User: The target is the p13-like protein from Megavirus, and the binder is a nanobody.

Target sequence: MVNYAYITVMYGNNVYLSGALVLGYTLFKSKTPHDRVVLVTPDVSETYKSYLRDIYTHVIDIDYVKVSSNIFLEQDTRFRDVFTKLSCLSQVQYDKIILLDLDMIISKNIDHLFKLSAPAACLKKNHISYGKKYLVI

Starting nanobody: QVQLVESGGGLVQPGGSLRLSCVDSRSISDDYEYNWYRQAPGKERELVAALLDETPGLYADSVKGRFTISRDNAKNTVYLQMRDLKPEDTAVYYCNLYDIYEKRLSPWGQGTQVTVSS

Structure prediction before any mutation:
Amino acid sequence: MVNYAYITVMYGNNVYLSGALVLGYTLFKSKTPHDRVVLVTPDVSETYKSYLRDIYTHVIDIDYVKVSSNIFLEQDTRFRDVFTKLSCLSQVQYDKIILLDLDMIISKNIDHLFKLSAPAACLKKNHISYGKKYLVI
Amino acid sequence: QVQLVESGGGLVQPGGSLRLSCVDSRSISDDYEYNWYRQAPGKERELVAALLDETPGLYADSVKGRFTISRDNAKNTVYLQMRDLKPEDTAVYYCNLYDIYEKRLSPWGQGTQVTVSS
């Protein structure tokens, strides 16, 4: 059995919750049979996770990637984004993952992207309904 | 530019019902997520219900089965129907929207007070 998932990562505040709900809902409406997974950082409350469980097939807690006394990595969103995306690689239960930026909207089914040989990435899209970026892992 | 106005709050006894209204000065659109939040004294504002289109809404666990979010496009209004009200529902209730393209929540309005006491 081949297990595929769409995965996004969410941080805890109201704007990110709304973004995660929109992404998850549009992905649900696309009728994909694959798992729809949100990885949540420690600052995401149980209340927020409850909303996410109504939309996503799995809500998985992750830790921030912390570098010992090197505080700039915790404050620099570029490094935080890279290290948090590496948490998707620890999801070894999946044979292939499409990592979606939280700010994407899925207007059409995109399951055909699982046919791409991994690793694959889209840096710019001018005709795709799922936004600017994704990574196939 | 977005003007969302809440109304319909009041004093009600436990077990009672209220319907809150949120009037959008613009047309209701599927490009917005419409939200009801509440804030009790000394607590942070929390999301109570969200409506992404005309499908059933999303709810906090504490209000599931008792609250229903809905919209009336002809009246440019989003509603929160509250039933079986409890003292812990006492709060100021706010509506806003999340703009899917701007990735922003609309500014907070005055809110409408709901008080549940015997």
């Amino acid at each position: 059995m081949v297990n595929y998932a769409y995965i996004t990562v969410m941080y805890g505040n109201n704007v990110y919750l709304s973004g995660a709900l929109v992404l998850g809902y549009t992905l649900f409406k696309s009728k994909t049979p694959h798992d729809r997974v949100v990885l949540v950082t420690p600052d995401v409350s149980e209340t927020y996770k409850s909303y996410l469980r109504d939309i996503y097939t799995h809500v998985i807690d992750i830790d921030y990637v912390k570098v010992s006394s090197n505080i700039f990595l915790e404050q620099d969103t570029r490094f935080r984004d890279v290290f948090t995306k590496l948490s998707c690689l620890s999801q070894v239960q999946y044979d292939k993952i499409i990592l979606l930026d939280l700010d994407m909207i899925i207007s059409k089914n995109i399951d055909h992207l699982f046919k791409l040989s991994a690793p694959a990435a889209c840096l710019k899209k001018n005709h795709i309904s799922y936004g600017k970026k994704y990574l196939v892992i | 530019q977005v003007q969302l106005v809440e109304s319909g709050g009041g004093l009600v006894q436990p077990g009672g019902s209220l319907r809150l209204s949120c009037v959008d000065s613009r047309s209701i659109s599927d490009d917005y997520e419409y939200n009801w939040y509440r804030q009790a004294p000394g607590k942070e504002r929390e999301l109570v219900a969200a409506l992404l289109d005309e499908t059933p809404g999303l709810y906090a666990d504490s209000v599931k089965g008792r609250f229903t979010i809905s919209r009336d496009n002809a009246k440019n209004t989003v509603y929160l129907q509250m039933r079986d009200l409890k003292p812990e529902d006492t709060a100021v209730y706010y509506c806003n929207l999340y703009d899917i393209y701007e990735k922003r929540l609309s500014p907070w309005g005055q809110g409408t007070q709901v008080t549940v006491s015997s």

Which site does it cover?

Reply: A mostly helical surface, including target Val15 to Lys29 and Tyr48 to Ile55, with loop residues such as Asp103 and Ile105 alongside. Numbering runs sequentially along each chain, not by an antibody scheme. All structures and binding effects here are predicted, not measured.

User: Does E33D make the binder less sticky toward the target?

Reply: Yes, it is predicted to be far less sticky. Glu33, in the binder's CDR1 loop, hydrogen-bonds to target Ser18, and the mutant has no reliable binding pose. Aspartate keeps the charge but is one carbon shorter, so reach probably matters.

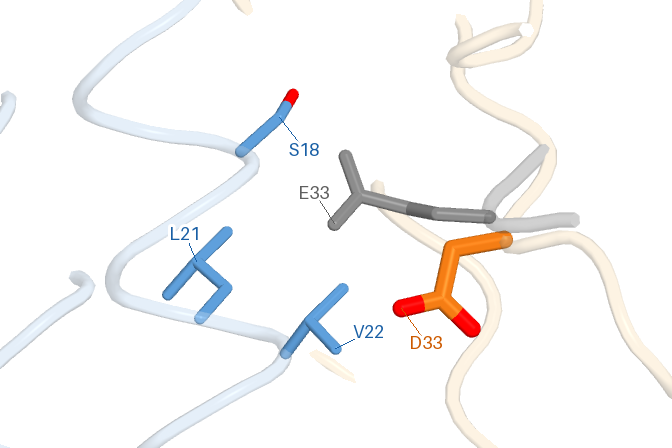
E33D overlaid on the earlier pose near target Ser18, Leu21 and Val22, with the old side chain gray, the new one orange and target residues blue. Here and below, any dashes link polar atoms that lie close in one sampled model; the text goes by what most predictions agree on, which may be fewer bonds.

User: Does the binder bind better with P56F?

Reply: Yes, predicted binding is better. Pro56 in CDR2 has no lasting contact, whereas phenylalanine lies against target Tyr25 and Ile55, plausibly covering hydrophobic surface that proline misses. This mutant becomes the template, the best design so far, on which further substitutions are made and judged.

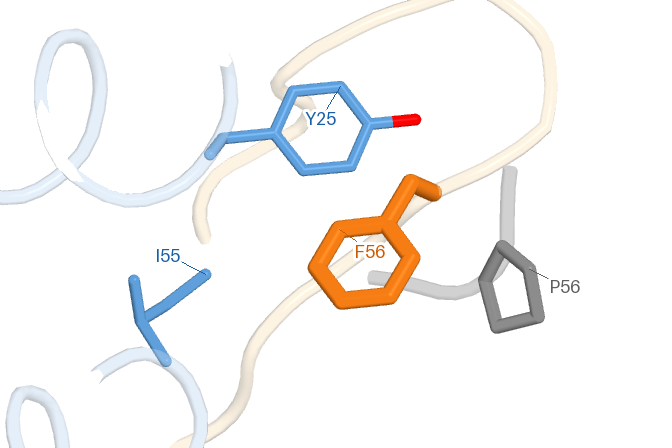
P56F beside target Tyr25 and Ile55.

User: True or false: L105I makes it a weaker binder.

Reply: False; predicted binding barely shifts. Leu105 in CDR3 rests on target Asn14 and Val15, while isoleucine only grazes Val15. Binder Tyr37 also loses Asn14, suggesting that this packing contributes little. The template is unchanged.

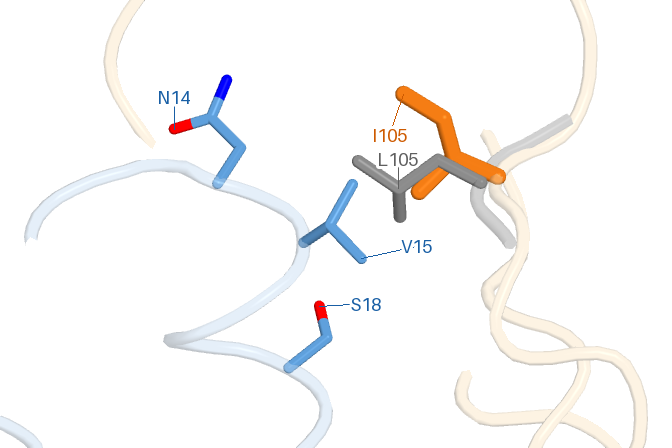
L105I beside target Asn14, Val15 and Ser18.

User: Is the binder less sticky with L52I?

Reply: No, it is modelled as about equally sticky. Leu52 in CDR2 touches target Leu21 and Tyr25, and isoleucine keeps only Tyr25. A similarly sized hydrophobic side chain seems sufficient, and leucine stays.

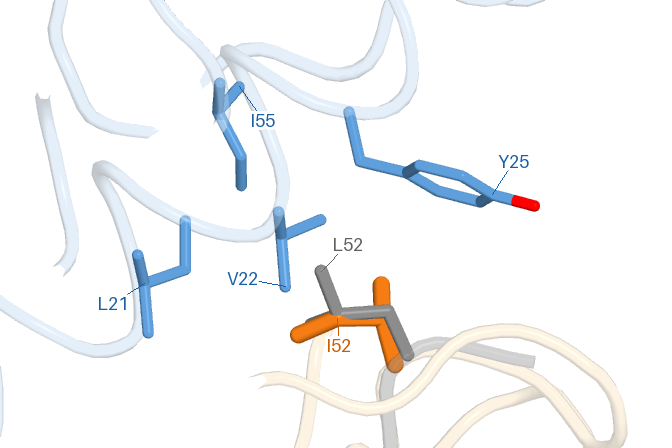
L52I among target Leu21, Val22, Tyr25 and Ile55.

User: Does D53I improve binding?

Reply: No, computed binding is worse. Asp53 in CDR2 hydrogen-bonds to target Tyr25 and forms a salt bridge with target Lys29. Isoleucine still leans on Tyr25 but can make neither polar interaction, which likely explains the loss.

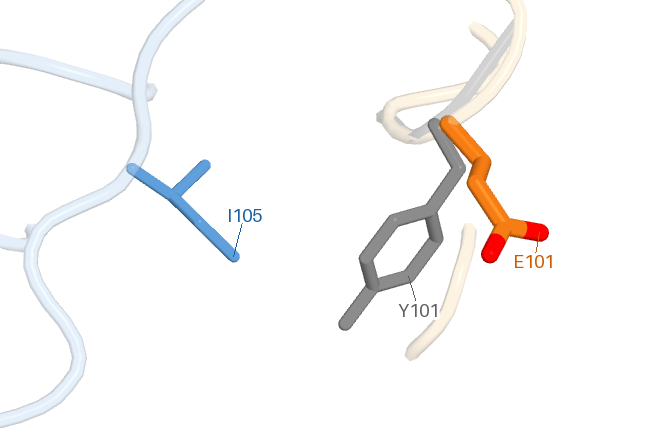
D53I near target Val22, Tyr25 and Thr26, with the old binder overlaid on the new pose.

User: True or false: N35V weakens binding.

Reply: True, it is predicted to weaken. Asn35 in CDR1 only brushes target Ser18, and valine has no stable contact. Farther away, binder Val48 and Ala60 lose backbone hydrogen bonds to target Tyr51, and binder Asp61 loses its bond to target Ser50. The substitution may alter how the framework sits.

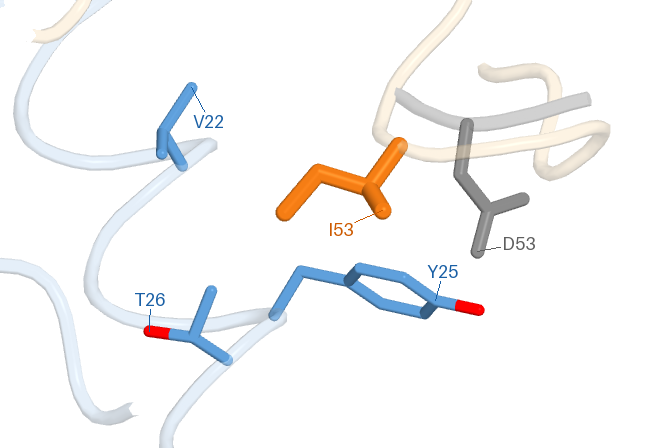
D53I near target Val22, Tyr25 and Thr26.



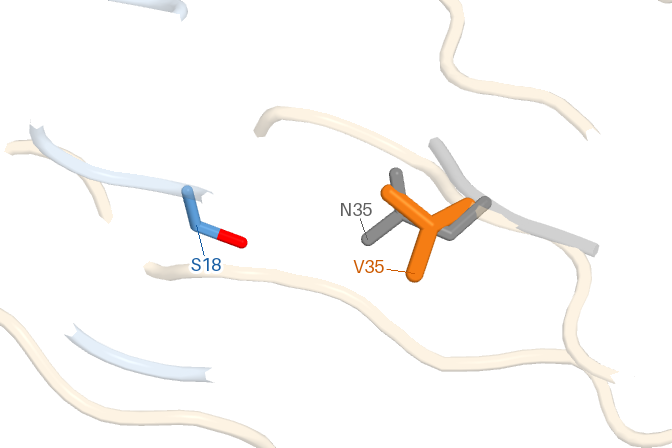
N35V beside target Ser18.

User: With F56S, does the binder become less sticky?

Reply: Yes, less sticky in the prediction. Serine hydrogen-bonds to target Tyr25 but gives up target Ile55, and two backbone hydrogen bonds to target Tyr51 disappear. The new polar contact apparently cannot replace the broad ring, so the template keeps Phe56.

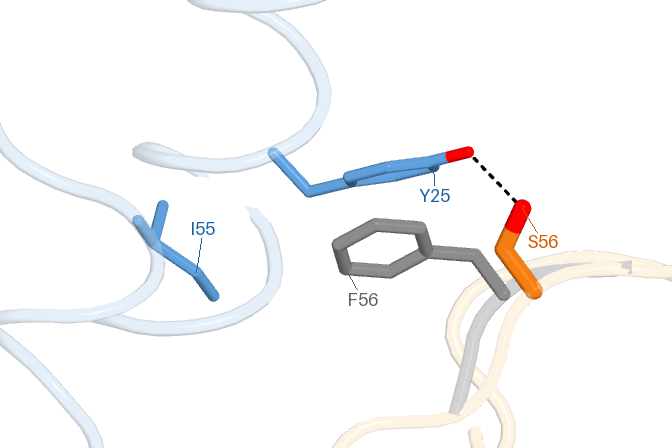
F56S beside target Tyr25 and Ile55.

User: Does the binder bind better with Y98R+Y101W?

Reply: No, it is expected to bind far worse. In the template's CDR3, Tyr98 covers target Ser18, Gly19 and Val22, and Tyr101 meets target Ile105. The mutant cannot be placed with confidence. A charged arginine may suit that helix face poorly, but neither substitution is isolated.

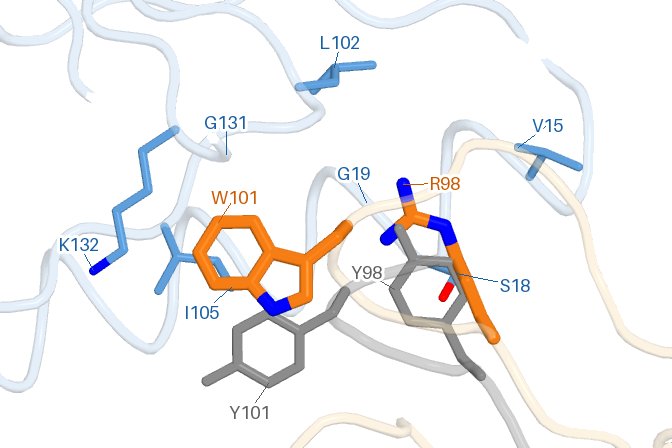
Y98R+Y101W with nearby target residues, including Ser18, Gly19 and Ile105.

User: True or false: N35P+F56L gives a weaker binder.

Reply: True, far weaker by prediction. No dependable pose remains to compare with the template's contacts at target Ser18, Tyr25 and Ile55. Proline could distort the binder's backbone, and leucine removes an aromatic ring, so either or both may be responsible.

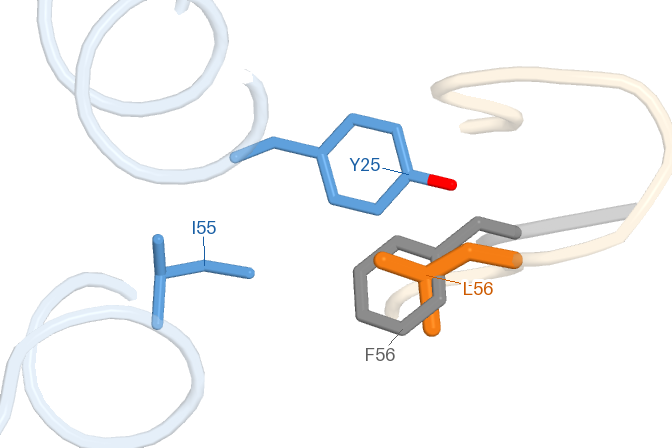
The F56L substitution beside target Tyr25 and Ile55.

User: Is the L52I+Y59G mutant less sticky?

Reply: No, its computed stickiness is about the same. Here binder Ile52 reaches target Leu21, Val22 and Tyr25. Position 59, also in CDR2, only skims target Tyr51 and Asp54 as either tyrosine or glycine, so its ring seems to add little. The template stays as it is.

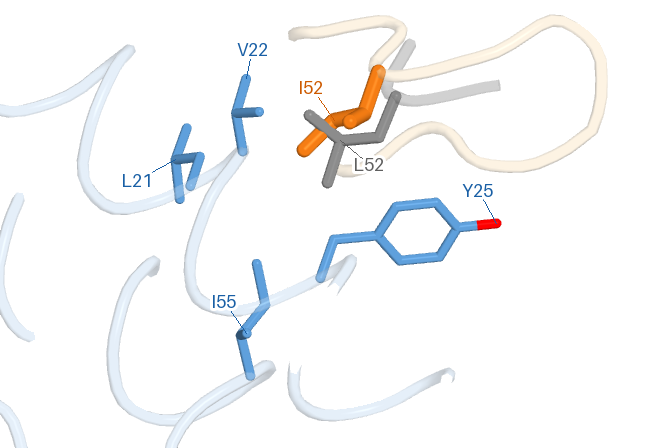
The L52I substitution among target Leu21, Val22, Tyr25 and Ile55.

User: Is binding better with L52W?

Reply: No, it is predicted to be worse. Tryptophan keeps target Leu21 and Tyr25 and adds Ile55, but binder Asp53 stops nestling against Tyr25, and binder Val48 loses its hydrogen bond to target Tyr51. Since isoleucine is tolerated, excess bulk is the likely problem.

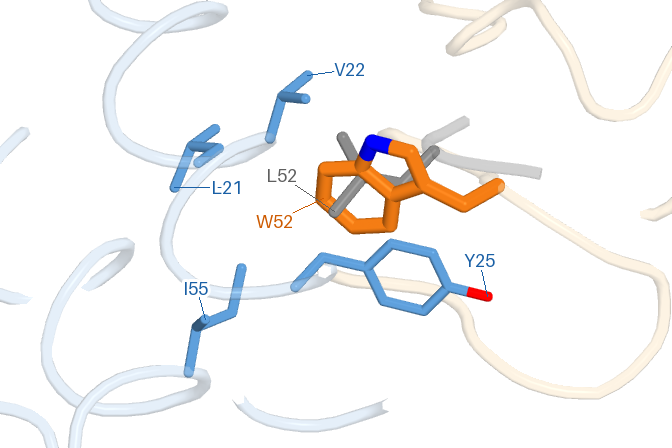
L52W among target Leu21, Val22, Tyr25 and Ile55.

User: True or false: A50L weakens the binder's hold.

Reply: False; modelled binding hardly moves. Ala50 in CDR2 scarcely reaches target Leu21, while leucine settles against both Leu21 and Tyr51. There appears to be room, but the added contact brings no clear benefit, and alanine stays.

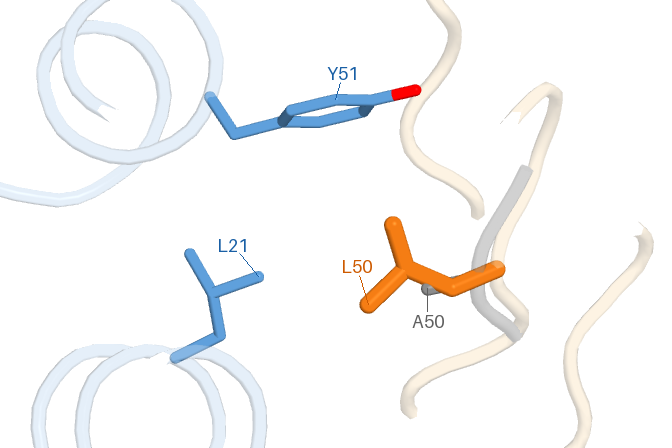
A50L beside target Leu21 and Tyr51.

User: Does K103G+L105I leave the binder less sticky?

Reply: No, it is predicted to become stickier. In CDR3, Lys103 lies against target Asp103, whereas glycine only grazes that residue and target Tyr16. Binder position 105 shifts from target Asn14 and Val15 to Val15 and Tyr16. New hydrogen bonds join binder Asn35 to target Ser18, and binder Leu47, through a backbone contact, to target Tyr48.

L105I alone changes little, so the gain seems to need Gly103, by itself or in combination. Its flexibility may let the loop settle differently. This mutant becomes the template.

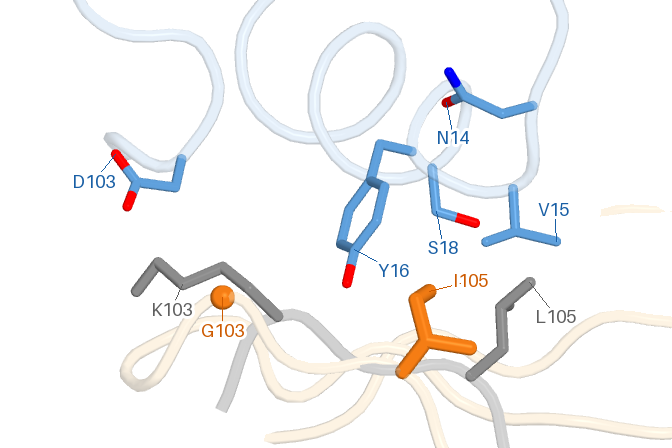
K103G+L105I near target Asn14, Val15, Tyr16, Ser18 and Asp103.

User: Does the binder bind better with A50S+I100Y?

Reply: No, predicted binding is far worse. Binder Ser50 brushes target Leu21 as alanine does, and Tyr100 in CDR3 meets target Val22 and Ile105 as isoleucine does. Elsewhere, binder Tyr37 loses target Val15, and binder Leu47 loses target Tyr48. These contacts do not readily explain so large a drop, or show which substitution causes it.

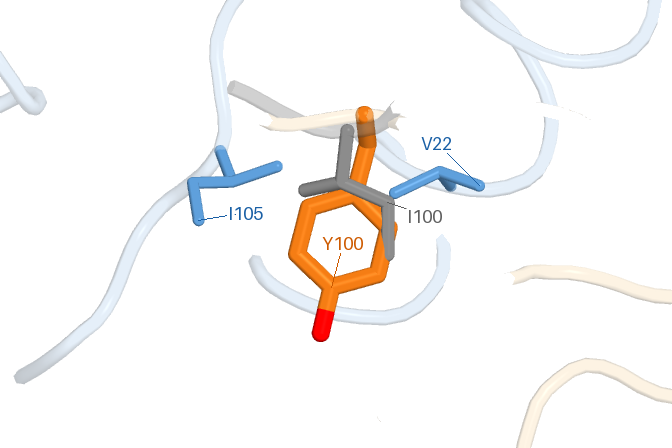
The I100Y substitution beside target Val22 and Ile105.

User: True or false: F56R makes binding weaker.

Reply: True, it is computed to be weaker. Arginine lies against target Tyr25, as phenylalanine does in this template, while binder Ile105 loses target Tyr16. The local contacts explain little, but together with F56S this suggests a preference for a hydrophobic ring.

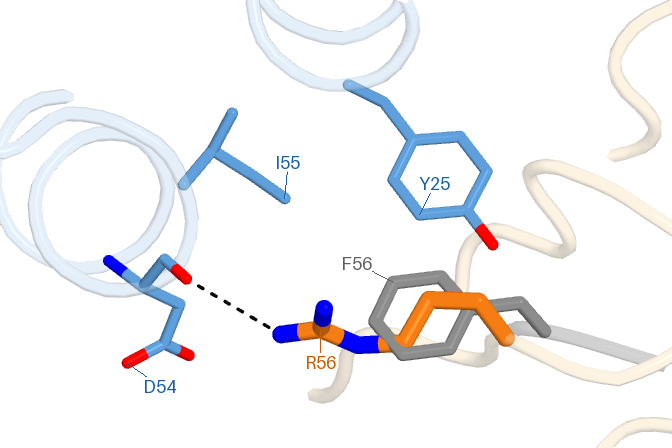
F56R near target Tyr25, Asp54 and Ile55.

User: With E33I+Y98S, is the binder less sticky?

Reply: Yes, it is expected to be far less sticky, and no convincing pose emerges. Isoleucine cannot make binder Glu33's hydrogen bond to target Ser18, and serine lacks the ring that binder Tyr98 lays over target Ser18, Gly19 and Val22. Both probably weaken the same patch, though their effects cannot be separated.

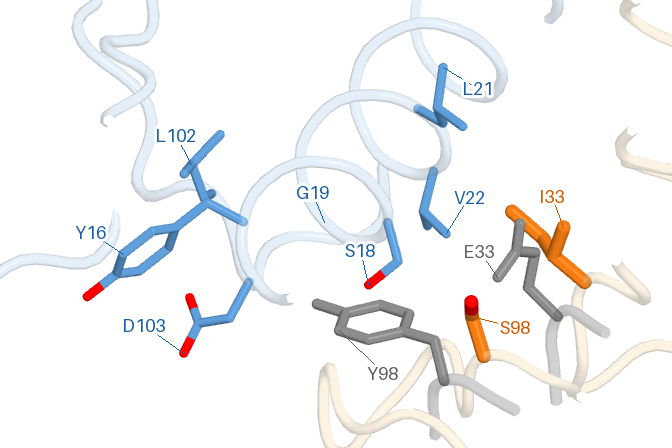
E33I+Y98S with nearby target residues, including Ser18, Gly19 and Val22.

User: Which design is best overall?

Reply: The one carrying P56F+K103G+L105I, which is predicted to bind far better than the start, with a confidently modelled interface.

Final sequence: QVQLVESGGGLVQPGGSLRLSCVDSRSISDDYEYNWYRQAPGKERELVAALLDETFGLYADSVKGRFTISRDNAKNTVYLQMRDLKPEDTAVYYCNLYDIYEGRISPWGQGTQVTVSS

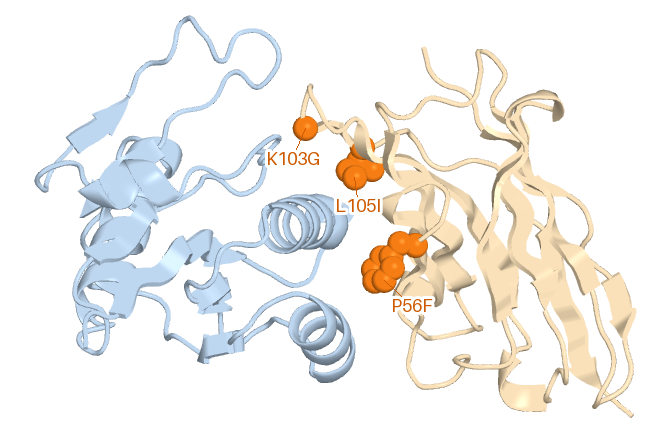
The final complex, with the target pale blue, the binder pale orange and the side chains changed by P56F+K103G+L105I as orange spheres.

User: What does this target want from a binder?

Reply: Around target Ser18, Gly19 and Val22, the predictions favor binder Glu33 for its reach and a polar Asn35. They also support keeping the binder's aromatic Tyr98 and aliphatic Ile100, though that evidence comes only from paired substitutions.

Around target Tyr25 and Lys29, they favor a medium aliphatic side chain at binder position 52, aspartate at 53 and phenylalanine at 56. Near target Val15 and Tyr16, they favor binder Gly103 together with Ile105. The framework contributes too, through backbone hydrogen bonds with target Tyr51 and a salt bridge from binder Lys64 to target Asp54.

Binder positions 59 and 101 look more forgiving, and 50 accepts leucine. The predictions argue against shortening Glu33, putting hydrophobic residues at 35 or 53, crowding 52 with tryptophan, or making 56 polar or charged.